Nanobody edits against a POTRA domain-containing protein from Peribacillus

Target, a POTRA domain-containing protein from Peribacillus (possibly a single domain of it): MNINLEVTLLVNETQVLQKGVFPVNNSRFKENPNKEVALVTSEWIKQLRKKSGFFYEAQIVKVSYDNNEITDIIMESMFFRS

Starting binder, a 122-residue nanobody: QVQLQESGGGLVQAGGSLRLSCAKSGRTSGINVMGWFRQAPGKEREFVAAILLRSGRTNYADSVKGRFTILRDKGMNTAYLQMNSLEPEDTAVYYCAADMLSGSYDDDWEFWGQGTQVTVSS

Co-folded model of the target and the binder:
């Protein structure tokens, strides 16, 4: 299945909104949706920074998944994951 | 863009206490995690403690658990490391670090301070 992600990034004192539609692993999403969304979000941010010098130092301000702000939930789920 | 400045290091006798401070400045609203690493002479830099700024959730190296406490101020511009029951083995340069996402036990965080010396004498 697919999810709609929106991230607000801070780049050189400017907030920039990035939107995308991403596939999730169905089994992981069913078991723990927040963990799966956090993985997809983390990978997307890494790719944005890798592909564009503009996003190299981008900092996450806000994350929304299907129009729900989940910034705190996602960041909590990401804390010290290996 | 993000600058970290440590303070509070110094010389203390074993069993004593110190509080380190780390102030962040610049474009810091996206910083999610702050933490501390340390490096003793001849050793690799090692993880000490971290705090998730949004919630206050913490993580500690086993060697400091129960003795050190990481804290944040309510403005989330400063992290503190309260170090109690200090031992000579705690002698090191202590580095503040910050990360946009998750932090890590490895010293691969995004932003670093210059370090502050802590020396624990017997």
């Amino acid at each position: 299945m697919n999810i709609n992600l929106e991230v607000t990034l801070l780049v050189n004192e400017t907030q920039v909104l990035q939107k995308g539609v991403f596939p999730v692993n169905n089994s992981r999403f069913k078991e723990n949706p927040n963990k799966e969304v956090a993985l997809v979000t983390s990978e997307w941010i890494k790719q944005l920074r890798k592909k564009s010098g503009f996003f190299y130092e981008a900092q996450i301000v806000k994350v929304s998944y299907d129009n729900n702000e989940i910034t705190d939930i996602i960041m909590e789920s990401m804390f010290f994951r290996s | 863009q993000v600058q970290l400045q440590e303070s509070g290091g110094g010389l203390v006798q074993a069993g004593g206490s110190l509080r380190l401070s780390c102030a962040k400045s610049g474009r810091t609203s996206g910083i999610n995690v702050m933490g501390w690493f340390r490096q003793a002479p001849g050793k690799e830099r090692e993880f000490v403690a971290a705090i998730l700024l949004r919630s206050g959730r913490t993580n500690y190296a086993d060697s400091v658990k129960g003795r050190f406490t990481i804290l944040r101020d309510k403005g989330m511009n400063t992290a503190y490391l309260q170090m109690n029951s200090l031992e000579p083995e705690d002698t090191a340069v202590y580095y503040c670090a910050a990360d946009m996402l998750s932090g890590s036990y490895d010293d691969d965080w995004e932003f670093w301070g210059q370090g502050t010396q802590v020396t624990v004498s017997s």

The site combined the target's C-terminal stretch, from about Met75 onward, with helical Arg49 and the strand residues Gln59 and Ile60. At the start, the binder's CDR2 lay against target Met75, Glu76 and Phe79, while CDR3 reached Arg49, Ile60 and Phe80. Numbering is sequential along each chain and follows no antibody scheme. All structures and outcomes here were computed, and none was measured in an experiment. Each mutant was compared with the parent sequence, meaning the best design up to that point, and edits always refer to the binder.

The first mutant combined N32I in CDR1 with L52F in CDR2. Asn32 had rested on target Met75, and Leu52 on Glu76 and Phe79. The modelled interaction got much weaker. No reliable binding arrangement emerged, so neither edit could be singled out.

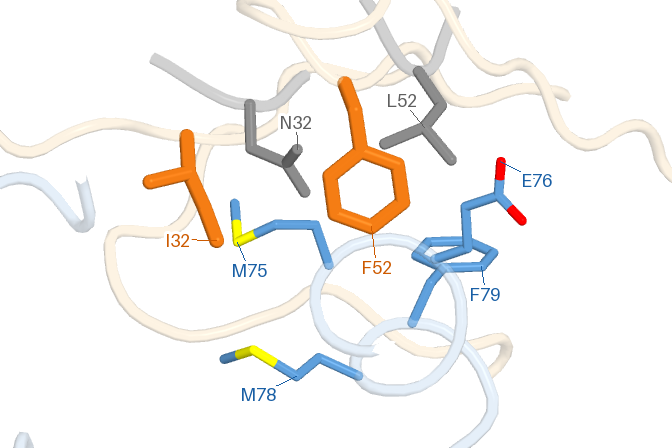
L52F and N32I near target Met75, Glu76, Met78 and Phe79, with old side chains in gray, new ones in orange and target residues in blue. Here and below, any dashes link polar atoms that lie close in one sampled model; the description keeps to bonds found in a majority of the models.

L52M was paired with Y105W, exchanging the leucine against target Glu76 and Phe79 and the CDR3 tyrosine against Phe80. The pair was predicted to be deleterious. Both replacements were chemically conservative, but the model could not place this mutant with confidence, leaving the cause unclear.

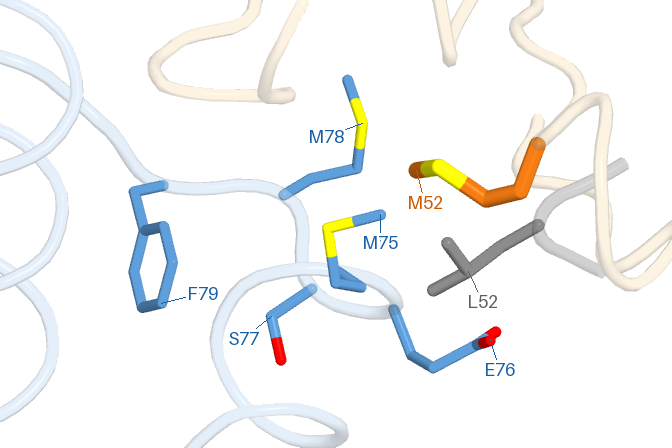
L52M beside target residues Met75 through Phe79.

I51F and S104P changed residues at the margin: Ile51 only grazed target Phe79, and Ser104 only grazed Phe80. This mutant was less likely to bind, by the model. Its placement was uncertain. A bulkier ring or a backbone-restricting proline might have disturbed the loops, though no contacts were available to show it.

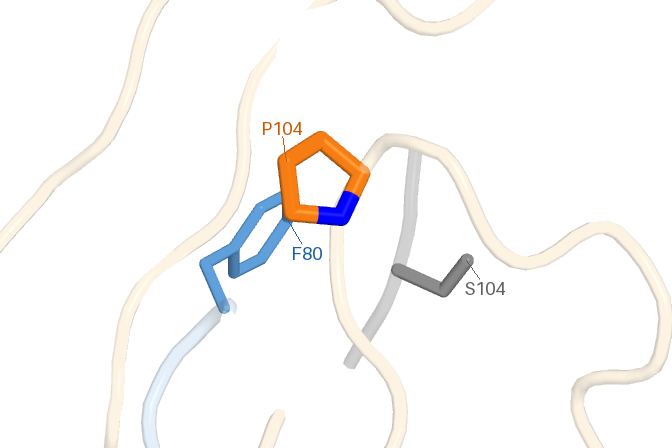
S104P near target Phe80, with the mutant laid onto the parent's pose.

N59F and E110Y put aromatic rings in place of Asn59, which lay against target Phe79 and Phe80, and Glu110, which formed a salt bridge with Arg49. The predicted effect was strongly negative. No dependable complex was found. Tyrosine could not supply the charge for that salt bridge, but N59F may have mattered as much.

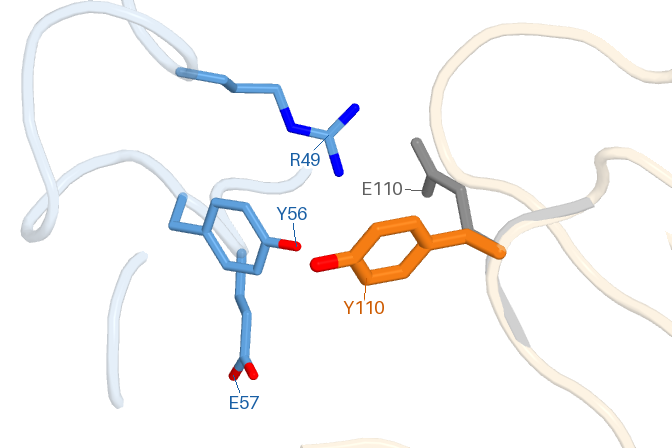
E110Y near target Arg49, Tyr56 and Glu57, with the mutant laid onto the parent's pose.

L52F was next combined with S102K. Leu52 had touched target Glu76 and Phe79, while CDR3's Ser102 touched Met78 and shared a main-chain hydrogen bond with Phe80. The edits were predicted to boost binding, and both entered the parent sequence. In a shifted pose, Phe52 spread across Met75, Glu76, Met78 and Phe79, and Lys102 lay against Lys46, Met78 and Phe80. Binder Asn32 gained a hydrogen bond to the Met75 backbone. The broad ring plausibly suited the methionine-rich surface, although this mutant could not separate the two edits.

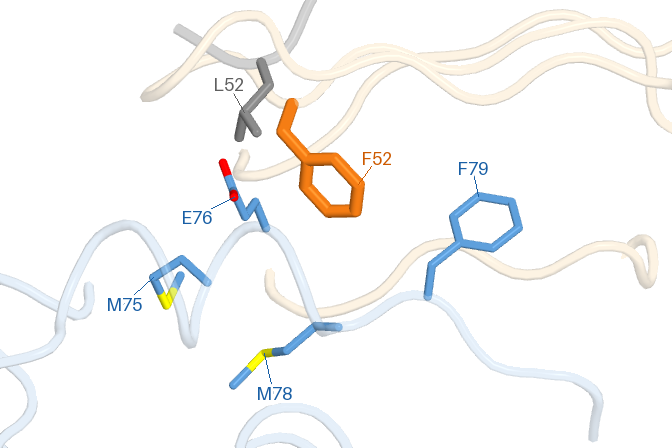
L52F among target Met75, Glu76, Met78 and Phe79.

F52N then replaced that ring, which covered target Met75, Glu76, Met78 and Phe79, with a small amide. Predicted binding diminished sharply. Asn52 hydrogen-bonded to the Met75 backbone and touched Met78, but the pose moved and binder Ser104 lost its bond to the Phe80 backbone. A new polar bond apparently could not make up for the ring's nonpolar coverage.

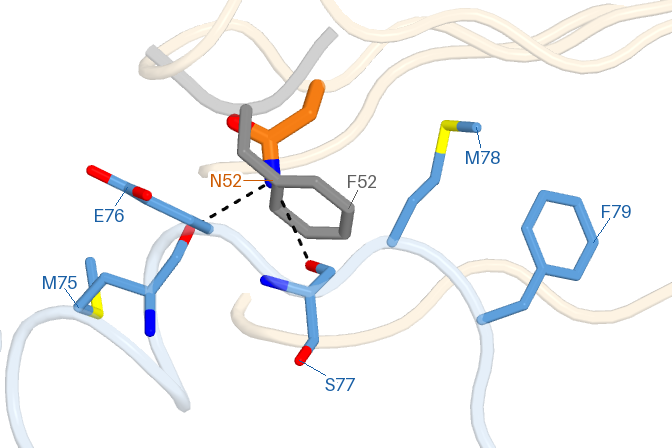
F52N beside target residues Met75 through Phe79.

K102L exchanged the lysine lying against target Lys46, Met78 and Phe80. The modelled interaction got stronger, and Leu102 was carried forward. The binder repositioned, with the leucine against Leu39, Phe79 and Arg81 and its backbone hydrogen-bonded to Arg81. An uncharged, greasy side chain probably fitted better between the helix and the tail, and it no longer placed a positive charge beside Lys46.

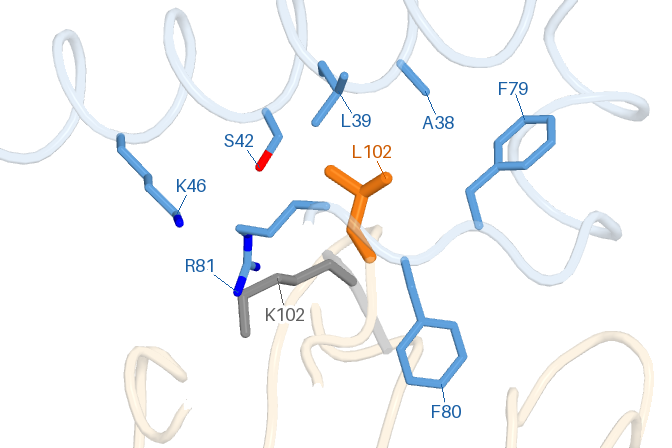
K102L with target Ala38, Leu39, Ser42, Lys46, Phe79, Phe80 and Arg81.

Y105H and D108E altered CDR3 where Tyr105 leaned on target Phe80 and Asp108 made a salt bridge with Arg81. By the model, this mutant was far less likely to bind. It had no trustworthy pose. Histidine offers a smaller, more polar ring and glutamate holds its charge farther out, so either could have spoiled the fit.

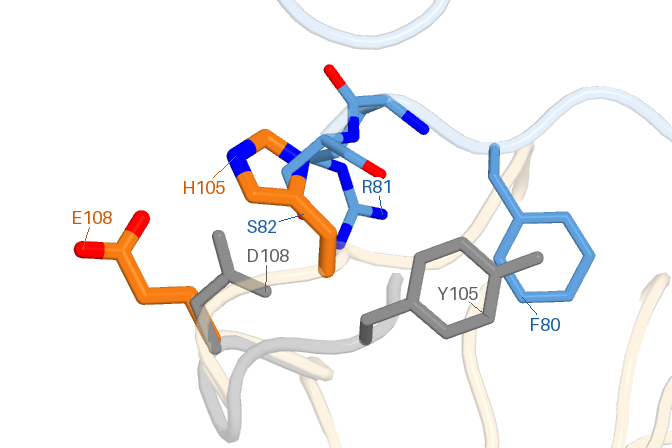
Y105H and D108E near target Phe80, Arg81 and Ser82, with the mutant laid onto the parent's pose.

N32S came with Y105D. Asn32 had touched target Met75 and hydrogen-bonded to its backbone, and Tyr105 had rested on Phe80. The combination was predicted to be highly deleterious. Ser32 hardly reached Met75. Asp105 stayed against Phe80 and added hydrogen bonds to Ser82 and the Arg81 backbone, but the pose shifted and binder Arg54 lost its salt bridge to Asp72. The added bonds seemingly did not offset shortening both side chains.

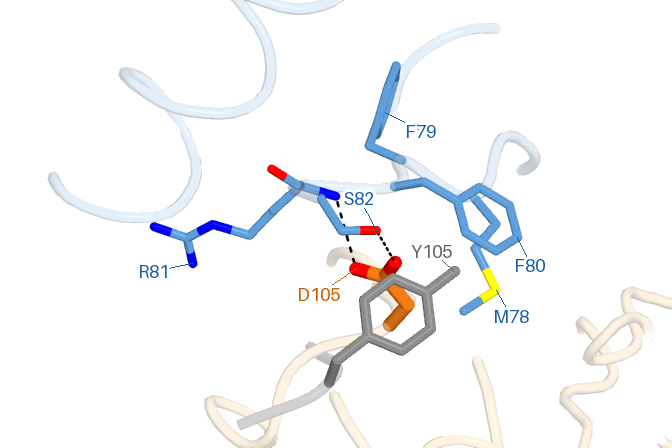
Y105D beside target residues Met78 through Ser82.

F52R and L102S substituted Phe52, then against target Met78 and Phe80, and Leu102, against Leu39, Phe79 and Arg81. The modelled interaction became far weaker. Arg52 touched Met75 and bonded to its backbone, while binder Asn32 lost those same contacts. Ser102 reached only Met78. Making two hydrophobic anchors polar was the likely cost, with their separate shares unknown.

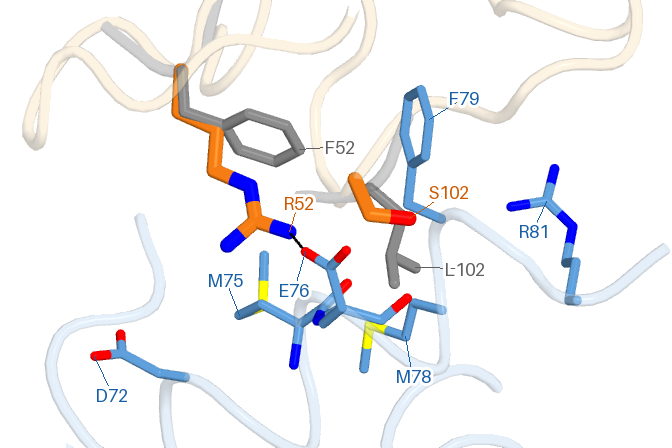
L102S and F52R with target Asp72, Met75, Glu76, Met78, Phe79 and Arg81, the parent binder laid onto the new pose.

G103I added a branched side chain to a CDR3 glycine whose backbone hydrogen-bonded to those of target Phe79 and Arg81. The predicted effect was negative. Ile103 touched Met78 and kept the Phe79 bond but lost the one to Arg81, and binder Phe47 and Phe52 came off Phe80. Glycine's small size and flexibility probably helped the two backbones lie close together.

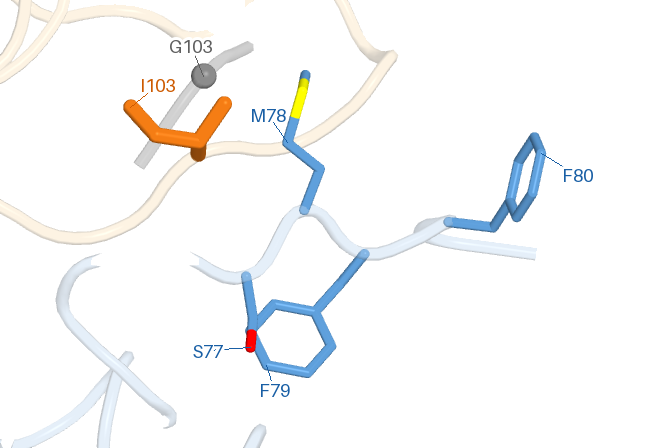
G103I beside target residues Ser77 through Phe80.

R54V and T58S were both in CDR2. Arg54 had formed salt bridges with target Asp72 and Glu76 and touched Met75, whereas Thr58 just brushed Met78. They were predicted to diminish binding greatly. The binder shifted, leaving Val54 against Leu10 and Gln59 and Ser58 without a lasting contact. Losing a positive charge next to acidic residues seemed the likelier cause, though it was not tested alone.

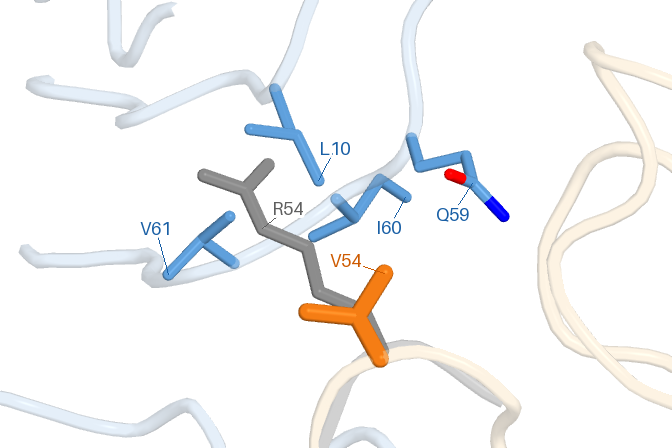
R54V with target Leu10, Gln59, Ile60 and Val61, the parent binder laid onto the new pose.

L101G removed the CDR3 side chain that sat against target Thr41, Ser42 and Ile60. The model made this mutant much less likely to bind and found no convincing placement for it. The leucine probably anchored CDR3 between helix and strand, and glycine would both vacate that space and loosen the loop.

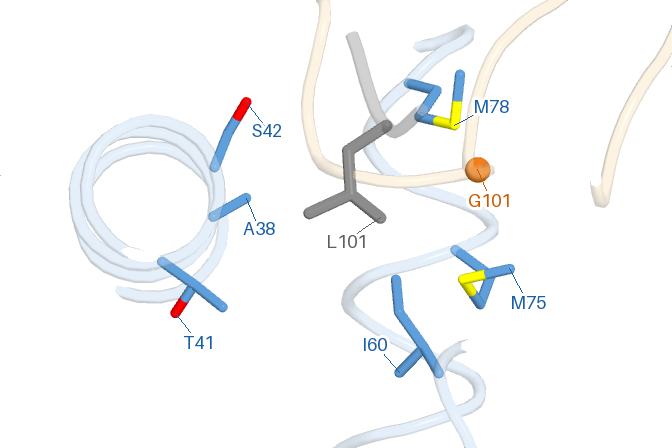
L101G with target Ala38, Thr41, Ser42, Ile60, Met75 and Met78.

G103R was combined with F111G. Gly103 had made main-chain bonds to target Phe79 and Arg81, and Phe111 had rested on Tyr56. The effect on predicted binding was large and negative. With no reliable structure, the cause remained open. Arginine may have crowded the backbone pairing, as suspected for isoleucine, but an aromatic contact was removed at the same time.

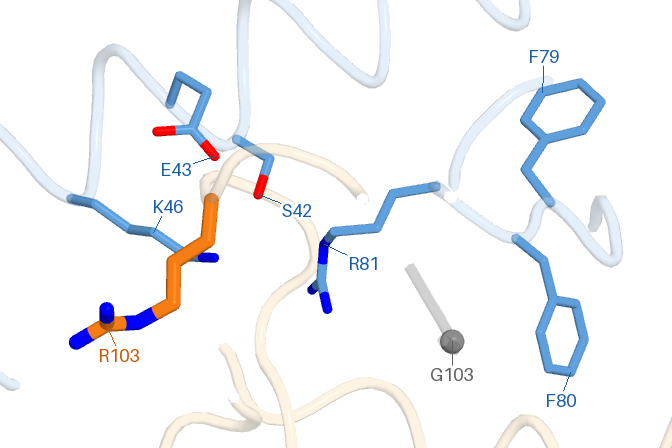
G103R near target Ser42, Glu43, Lys46, Phe79, Phe80 and Arg81, with the mutant laid onto the parent's pose.

G30H and M100P changed CDR1's Gly30, which skimmed target Ala58 and Gln59, and CDR3's Met100, which lay against Ile45 and Ile60. The pair was predicted to be beneficial and joined the parent sequence. His30 settled against Arg49 and Glu57, while Pro100 made only faint contact with Arg49. In the shifted pose, binder Thr28 and Ser29 gained hydrogen bonds to Glu57. Closer engagement of CDR1, a stiffer CDR3, or both might explain the gain.

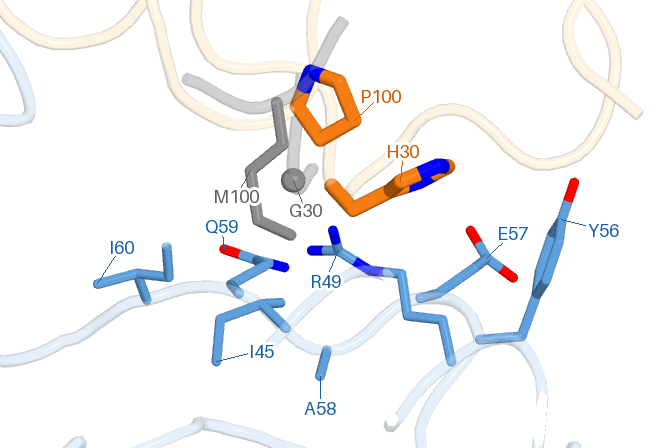
G30H and M100P with target Ile45, Arg49 and Tyr56 through Ile60.

F52L was paired with F111Y. Phe52 now spanned target Met75 through Met78, and Phe111 had no persistent target contact. The modelled interaction weakened considerably. Tyr111 gained a hydrogen bond to Tyr56, but Leu52 touched only Glu76 and Phe79, as in the starting design. The pose shifted and binder Thr28 lost its bond to Glu57. This agreed with a preference for the larger ring at 52, although F111Y could also have contributed.

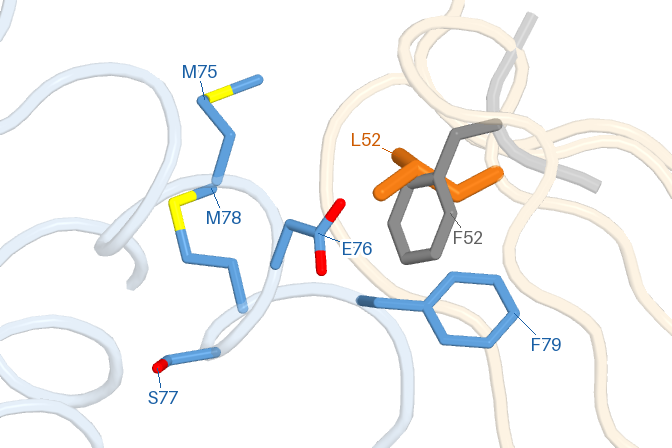
F52L beside target residues Met75 through Phe79.

S55G trimmed a CDR2 serine that touched target Glu76. The edit was predicted to be neutral, and the parent sequence was retained. Gly55 made no stable contact. Binder Arg57 lost its salt bridge to Glu76 while Arg54 gained one to Asp72, so rearranged polar contacts may have roughly balanced out.

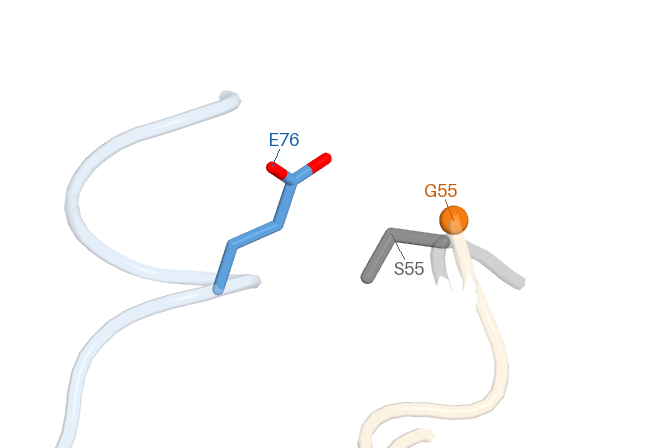
S55G next to target Glu76.

The best design overall carried G30H, L52F, M100P and S102L, the last reached by way of lysine. It was far more likely to bind than the start, by the model, and its interface was predicted with confidence.

Final sequence: QVQLQESGGGLVQAGGSLRLSCAKSGRTSHINVMGWFRQAPGKEREFVAAIFLRSGRTNYADSVKGRFTILRDKGMNTAYLQMNSLEPEDTAVYYCAADPLLGSYDDDWEFWGQGTQVTVSS

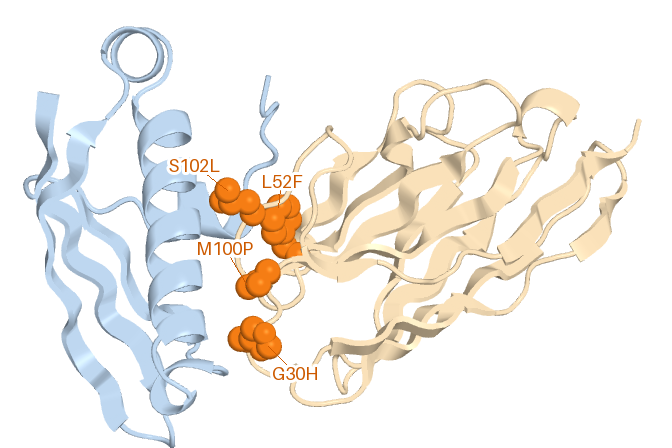
The final complex, with the target in pale blue, the binder in pale orange and the side chains that differ from the start as orange spheres.

The predictions favored a binder that gripped the target's tail and the neighbouring helix with hydrophobic side chains. The clearest support, from single edits, was for Phe52 over target Met75 through Met78, Leu101 against Thr41, Ser42, Ile60 and Ile74, and Leu102 against Ala38, Leu39, Ser42, Phe79 and Arg81. Glycine was preferred at 103, where the binder's backbone paired with that of Phe79.

Support for the surrounding positions came from paired edits and was less certain. There the predictions favored aromatic Tyr105 against target Met78 through Phe80, acidic Asp108 opposite Arg81, Asn32 bonded to the Met75 backbone, a long basic side chain at 54, and His30 with Pro100, in a pose that set CDR1 against Glu57. The side chain of Ser55 appeared dispensable. They disfavored small or polar replacements for the hydrophobic anchors, bulk at 103, and trading broad packing for an extra hydrogen bond.